Binder mutations against a Linum Gnk2-homologous domain

A phenylalanine on a beta strand is the most distinctive residue of this site on the Gnk2-homologous domain-containing protein from Linum. The site also includes leucines, a tyrosine and several charged residues. All structures and binding outcomes described here were computed, with no measured affinities to support them.

Target sequence: MFAAGLSLCGRGVPQNPKTYFASVEKVLGELVHSTPGKDTFIDKAKSGKVSGAAACYTEKPATCKSCLQHTKARLERCKGSTSGGNFNEVCNMEFWRTGDN

Starting minibinder, 89 residues: MSLAEKLFNALKNASSKMKELESDTEKLKFGTILIIRKKTDKGSLKIKAVLYKGGNLVIDIVESDAEEMMRKLVEAIEEELDVDVEVDD

Backbone model:
Amino acid sequence: MFAAGLSLCGRGVPQNPKTYFASVEKVLGELVHSTPGKDTFIDKAKSGKVSGAAACYTEKPATCKSCLQHTKARLERCKGSTSGGNFNEVCNMEFWRTGDN
Amino acid sequence: MSLAEKLFNALKNASSKMKELESDTEKLKFGTILIIRKKTDKGSLKIKAVLYKGGNLVIDIVESDAEEMMRKLVEAIEEELDVDVEVDD
Repeated sequence: MFAAGLSLCGRGVPQNPKTYFASVEKVLGELVHSTPGKDTFIDKAKSGKVSGAAACYTEKPATCKSCLQHTKARLERCKGSTSGGNFNEVCNMEFWRTGDN
Repeated sequence: MSLAEKLFNALKNASSKMKELESDTEKLKFGTILIIRKKTDKGSLKIKAVLYKGGNLVIDIVESDAEEMMRKLVEAIEEELDVDVEVDD
């Protein structure tokens, strides 16, 4: 469906990986819904110790949302890392530990 | 088209759009990758990849082969950003 991209997983390890990644999923889930509604197609979110950002390079909100859902699923490979990102030609989604950036 | 070439085209499209939107303070953590194709004086093709993070140039690679460029770019990203990189297909 979407073009080739890059997945990046940070090498930092959270103290409580399951709890940390639950916050990641919450942040990225918020971004899936909020970013397609922004005029810039860029948004940031925060939950607990996790910050995240998303951007869409398409002007079609439905395509943006679909891409961000796909990208969020790809970031499951970064479970156990404090940071991660996924980039393709349609959208970008990232998370990191608040304060590290 | 090879996977490396598909990825370079995808990153070029993304970085061009991000650069267009980069007029305010909202920036992504990992920055902007630009792919530039340039002919030399003798007509040879060179492919240049640069990464800007927070407005600073942090990666600058030139190669004539797209697959070699991708390999070097992945290695440079892993080292410079301290991340593990996987190419999505």

In the starting model, binder Asp84, Glu86 and Asp88 paired backbone to backbone with target Cys9, Ser7 and Gly5, while their side chains formed salt bridges with target Arg11, Arg77 and Arg74. The binder's first helix and the residues following it added packing. Each round mutated the working design, meaning the best one so far, and was judged against it.

Round 1 tried A10F+E26V+V83T, which ranked far worse. Binder Ala10 had rested against target Glu89, binder Glu26 had grazed target Lys44, and binder Val83 had covered target Leu8, Cys9 and Gly10. The variant could not be placed reliably on the target. Crowding at position 10 or added polarity at 83 may have contributed, but neither was tested alone.

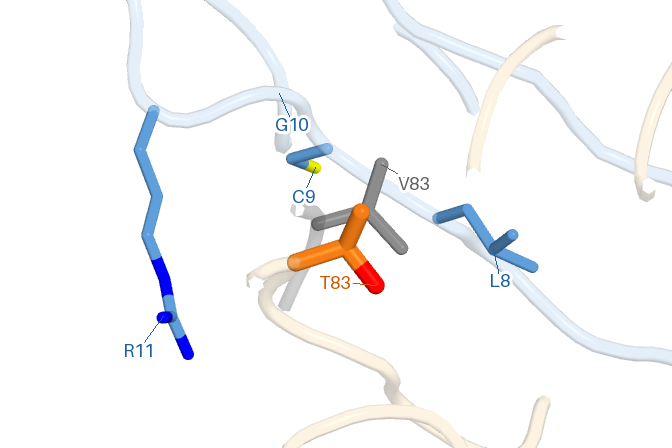
V83T is shown with the old side chain in gray, the new one in orange, and target Leu8, Cys9, Gly10 and Arg11 in blue. Each close-up shows one of several predicted models, with close polar atoms joined by dashes; the text goes by what most predictions agree on, which may be fewer bonds.

In round 2, L7W left the ranking about level and was not kept. The tryptophan retained the leucine's contacts with target Ala4, Gly5 and Leu6 and also reached target Phe87. There appeared to be room for a large ring, but no net reward for it.

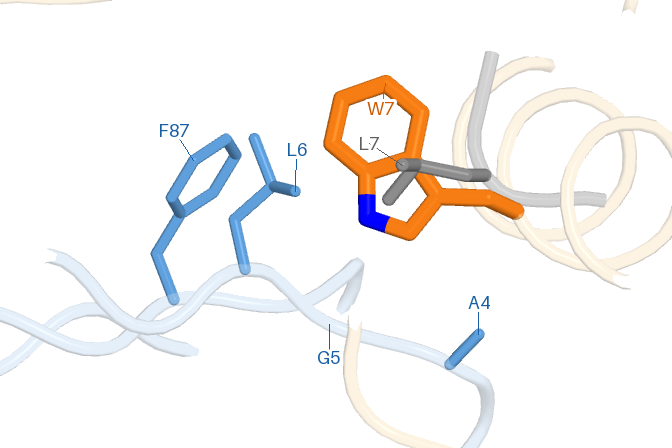
L7W is shown beside target Ala4, Gly5, Leu6 and Phe87.

E78S+D82A+D84E, in round 3, was expected to hurt. Binder Ala82 gave up a salt bridge to target Arg11, and binder Val83 lost its backbone hydrogen bond to the same arginine. Binder Glu84 preserved the aspartate's interactions, and position 78 stayed marginal. A looser hold on the arginine was the likeliest cause, although the mutations were not separated.

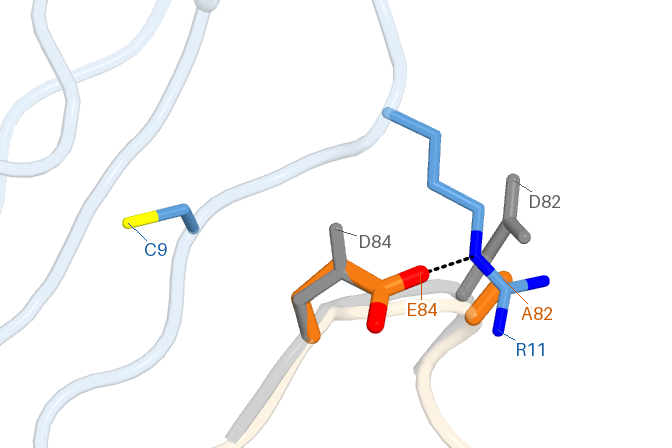
D84E and D82A are shown with target Cys9 and Arg11.

Round 4 made L7V, which ranked better and entered the working design. The shorter side chain kept target Gly5 and Leu6 but released target Ala4. Binder Lys6 now lay against target Ala4 and Glu89, and binder Asn9 hydrogen-bonded to that glutamate, while binder Ala14 and Met18 left target Tyr57. Valine may have let the helix settle differently against the surface.

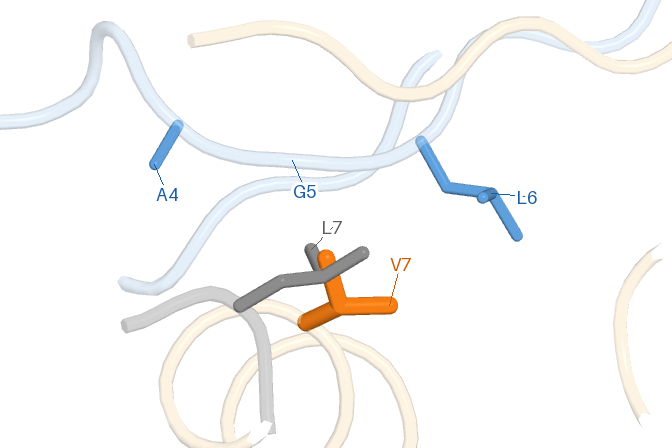
L7V is shown with target Ala4, Gly5 and Leu6.

F30I made no appreciable difference in round 5 and was set aside. Binder Phe30 had spanned target Leu8, Gly84, Gly85, Phe87 and Glu94, of which isoleucine kept only Phe87. The ring's broad contact apparently counted for little in this pose.

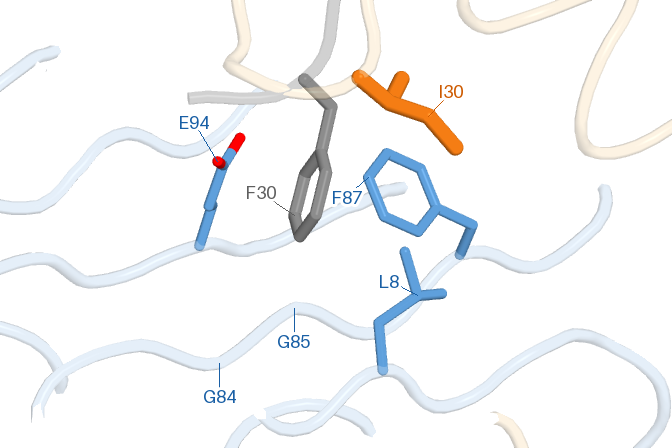
F30I is shown among target Leu8, Gly84, Gly85, Phe87 and Glu94.

With N13K, round 6 ranked about the same, so the asparagine stayed. Both side chains touched target Tyr57 and hydrogen-bonded to the backbone of target Glu89. Lysine added packing against that glutamate but formed no salt bridge with it.

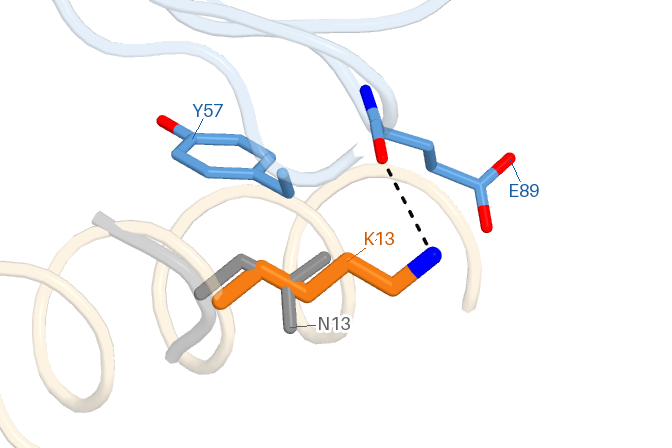
N13K is shown near target Tyr57 and Glu89.

Round 7 combined K6R+I77L+D88H, which was expected to help, and all three were carried forward. Binder Arg6 kept the lysine's packing and added a salt bridge to target Glu89, while position 77 remained peripheral. Binder His88 gave up salt bridges to target Arg74 and Arg77 but kept the strand pairing, gaining hydrogen bonds to the backbone of target Ala3, Gly5 and Leu6. Either the new charge pair or the histidine's fit could have accounted for the gain.

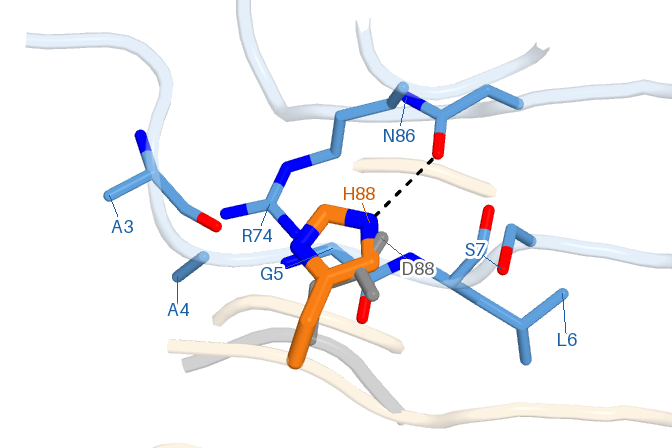
D88H is shown with target Ala3, Ala4, Gly5, Leu6, Ser7, Arg74 and Asn86.

L21Y ranked far worse in round 8. Binder Leu21 had leaned on target Ile42, whereas tyrosine found no lasting partner. The binder shifted, pulling its Arg6 away from target Ala4 and Glu89. The larger, more polar ring may not have fitted where leucine did.

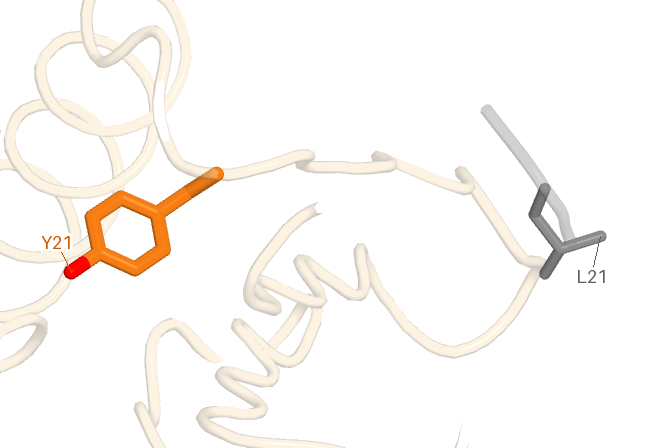
L21Y is shown with the old binder overlaid on the new pose.

Round 9 introduced M1H+A14F+D89F and ranked worse. Binder Phe14 added target Asn92 to the alanine's contact with target Phe87, while binder His1 and Phe89 made little or no contact. Elsewhere, binder Ala10 left target Phe87 and binder His88 lost its hydrogen bond to target Leu6. Added bulk may have disturbed these neighbors, but no single mutation could be blamed.

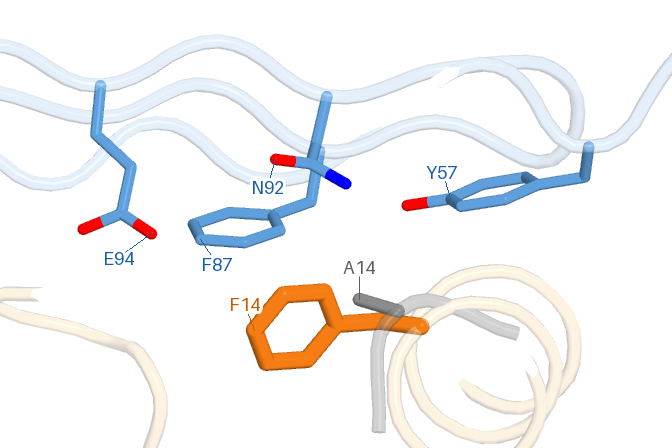
A14F is shown with target Tyr57, Phe87, Asn92 and Glu94.

In round 10, V85Q was expected to hurt badly. Binder Val85 had pointed from the pairing strand onto target Leu6 and Leu8, and the variant yielded no trustworthy pose. Glutamine probably put an amide against hydrophobic side chains that could not satisfy its hydrogen bonds.

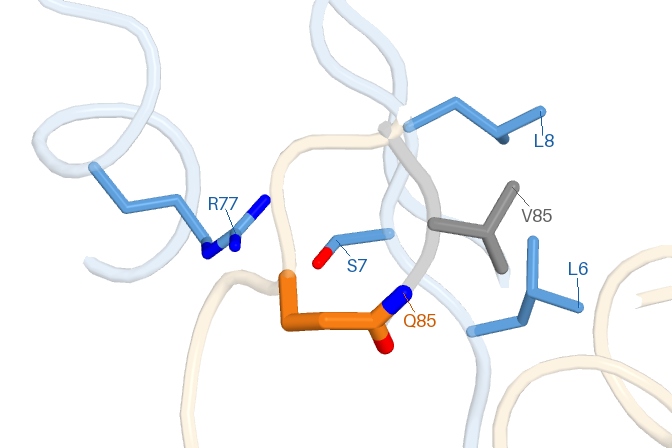
V85Q is overlaid on the earlier design's pose, beside target Leu6, Ser7, Leu8 and Arg77.

Round 11 tested M1G, which ranked essentially level and was not adopted. Binder Met1 had only brushed target Glu89, and glycine made no stable contact. The pose nevertheless moved, bringing binder Leu3 and Ala4 onto target Phe87 and binder Val7 onto target Leu8. This suggested two similarly favorable ways to sit on the target.

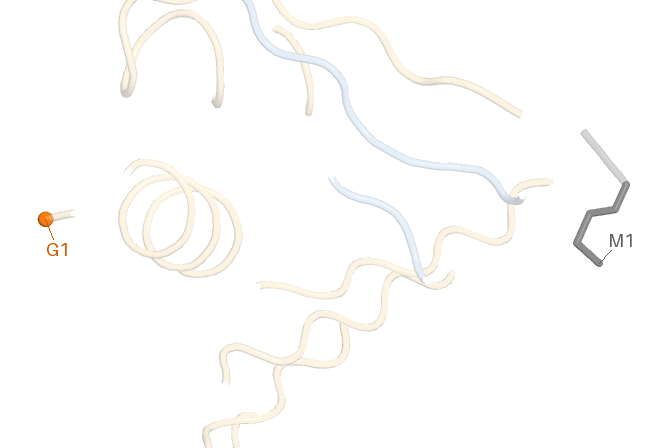
M1G is shown with the old binder superimposed on the new pose.

D89V ranked better in round 12 and joined the working design. The binder's terminal aspartate had skimmed target Ala3, Ala4 and Arg74, and valine stayed in light contact with only Ala4 of those. The pose shifted: binder Leu3 and Ala4 met target Phe87, binder Val7 met target Leu8, and binder Arg6 left target Ala4 and Glu89. Similar changes had brought no gain in round 11, so the contacts did not fully explain this one.

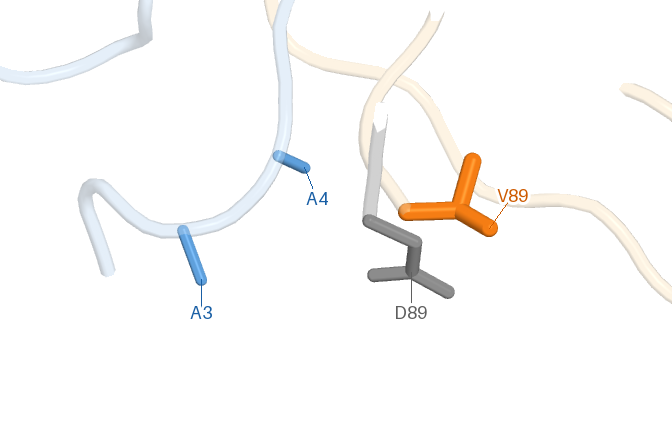
D89V is shown next to target Ala3 and Ala4.

Round 13 brought L3A+L57V+D60N, which ranked much worse. Binder Leu3 and Leu57 had both pressed against target Phe87, and neither shorter replacement did so. Binder Asn60 replaced a like-charge approach to target Glu89 with a hydrogen bond. Uncovering the phenylalanine plausibly outweighed any relief, though the effects were not isolated.

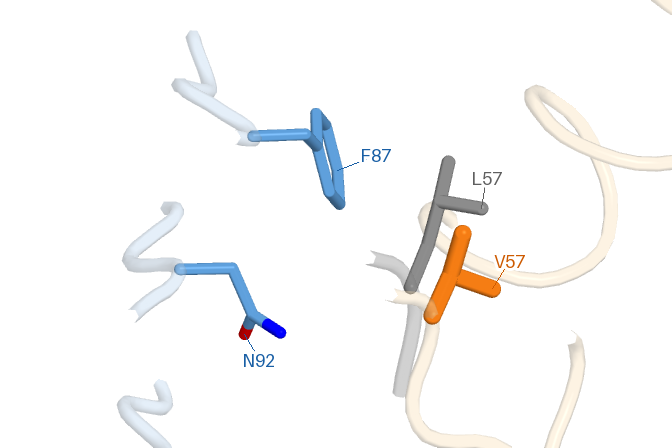
L57V is shown with target Phe87 and Asn92.

Round 14 applied F30I to the current working design, where it was expected to hurt greatly. Binder Phe30 no longer had a consistent target contact, but isoleucine reached target Phe87 in a shifted pose that took binder Leu3 and Ala4 off that ring. A mutation tolerated in round 5 thus seemed incompatible with the newer arrangement.

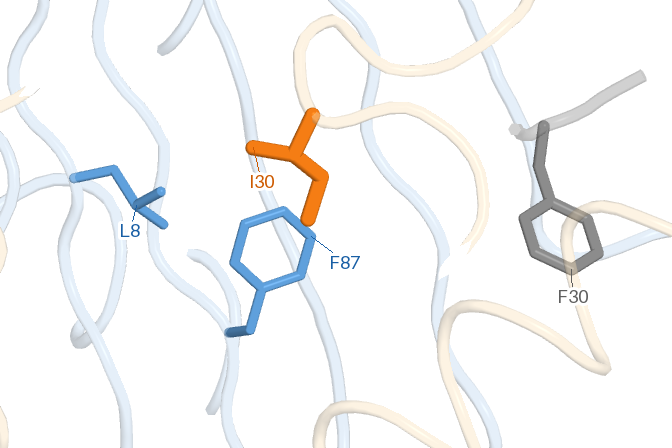
F30I is shown with target Leu8 and Phe87, with the old binder overlaid on the new pose.

F30I+I35F+G55E ranked far worse in round 15. Binder positions 35 and 55 had no persistent target contact before or after, and binder Ile30 only grazed target Lys44 and Trp96. The pose moved, and the start of the binder's first helix lost its packing with target Phe87 and Leu8. Given round 14, F30I alone could have been enough.

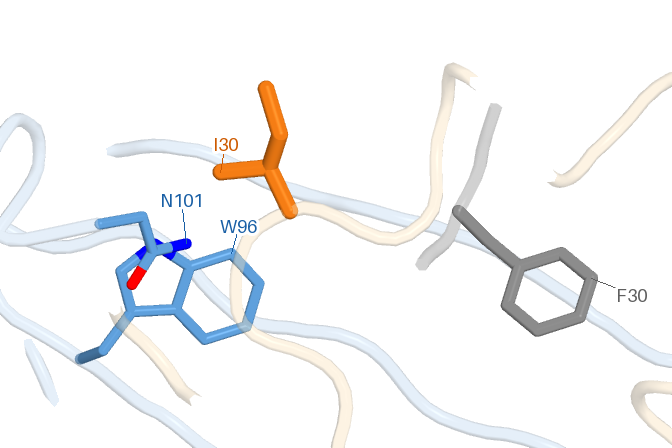
F30I is shown with target Trp96 and Asn101, with the old binder overlaid on the new pose.

In round 16, V7T ranked much worse. Binder Val7 had rested on target Leu8, whereas threonine lay against target Gly5 and Leu6 in a shifted pose, with binder Leu3 and Ala4 off target Phe87. Because valine and threonine are close in shape, the result pointed to a hydroxyl being unwelcome in this hydrophobic contact.

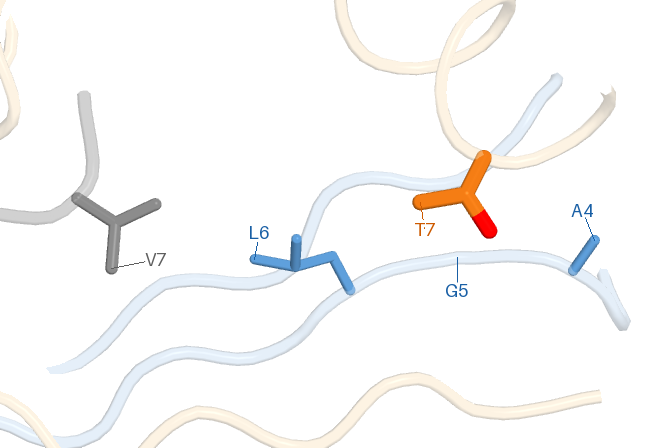
V7T is shown with target Ala4, Gly5 and Leu6, with the old binder superimposed on the new pose.

Round 17 made L3V, which was expected to hurt. Valine scarcely reached target Phe87, where leucine had packed, and binder Ala4 lost the ring too. Hydrophobic character seemed insufficient here without leucine's length.

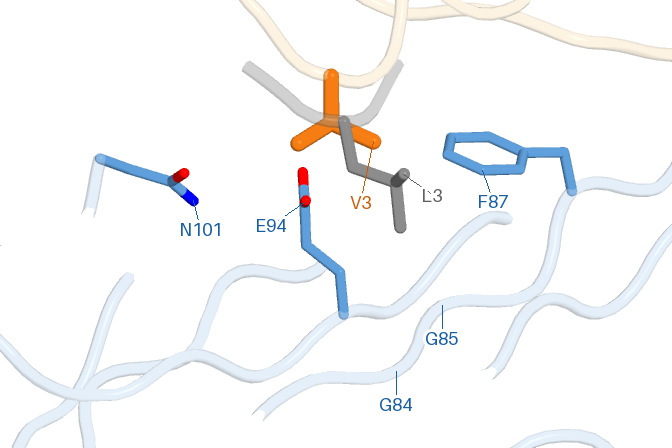
L3V is shown with target Gly84, Gly85, Phe87, Glu94 and Asn101.

A4M, in round 18, ranked far worse. Binder Ala4 had sat against target Phe87, while methionine held no contact and the pose changed, separating binder Leu3, Val7 and Tyr52 from target Phe87, Leu8 and Tyr57. The helix probably needed a small residue here to approach the ring closely.

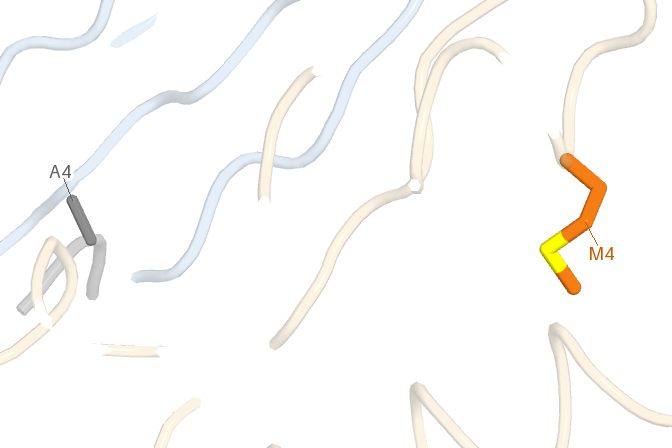
A4M is shown with the old binder overlaid on the new pose.

The best design overall came from round 12 and carried K6R+L7V+I77L+D88H+D89V. It ranked far better than the start, and its interface was predicted with confidence.

Final sequence: MSLAERVFNALKNASSKMKELESDTEKLKFGTILIIRKKTDKGSLKIKAVLYKGGNLVIDIVESDAEEMMRKLVEALEEELDVDVEVHV

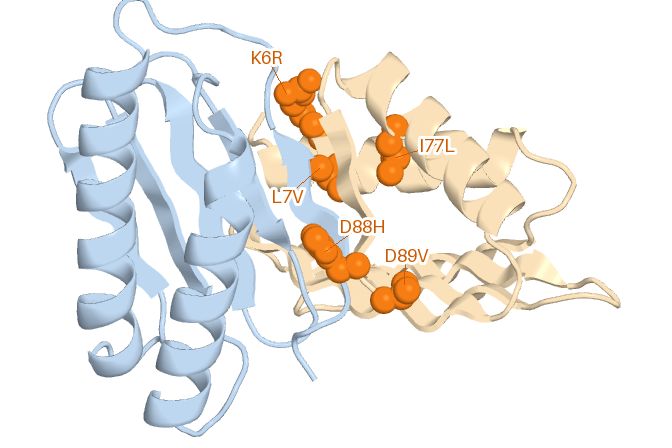
The final complex is shown with the target in pale blue, the binder in pale orange, and side chains that differ from the start as orange spheres.

For this target, the predictions favored backbone pairing in two places, with hydrophobic packing between them. Binder Asp84, Glu86 and His88 paired with target Cys9, Ser7 and Gly5, while binder Ile59 paired with target Asn88 and Glu89. Nonpolar side chains at binder positions 83, 85 and 87 covered target Leu6 and Leu8, and acids at binder 82, 84 and 86 met target Arg11 and Arg77. Target Phe87 was best surrounded by a leucine at binder position 3, a small alanine at 4, and binder Leu57 and Ile59. Valine was favored at binder 7 and 89, while binder Arg6, Leu77 and His88 were supported only as a group.

The predictions argued against polar side chains at binder 7 or 85, shortening at 3, bulk at 4 and tyrosine at 21, and less certainly against losing the acid at 82. They also favored keeping binder Phe30 in the final pose, even though it had no lasting contact with the target.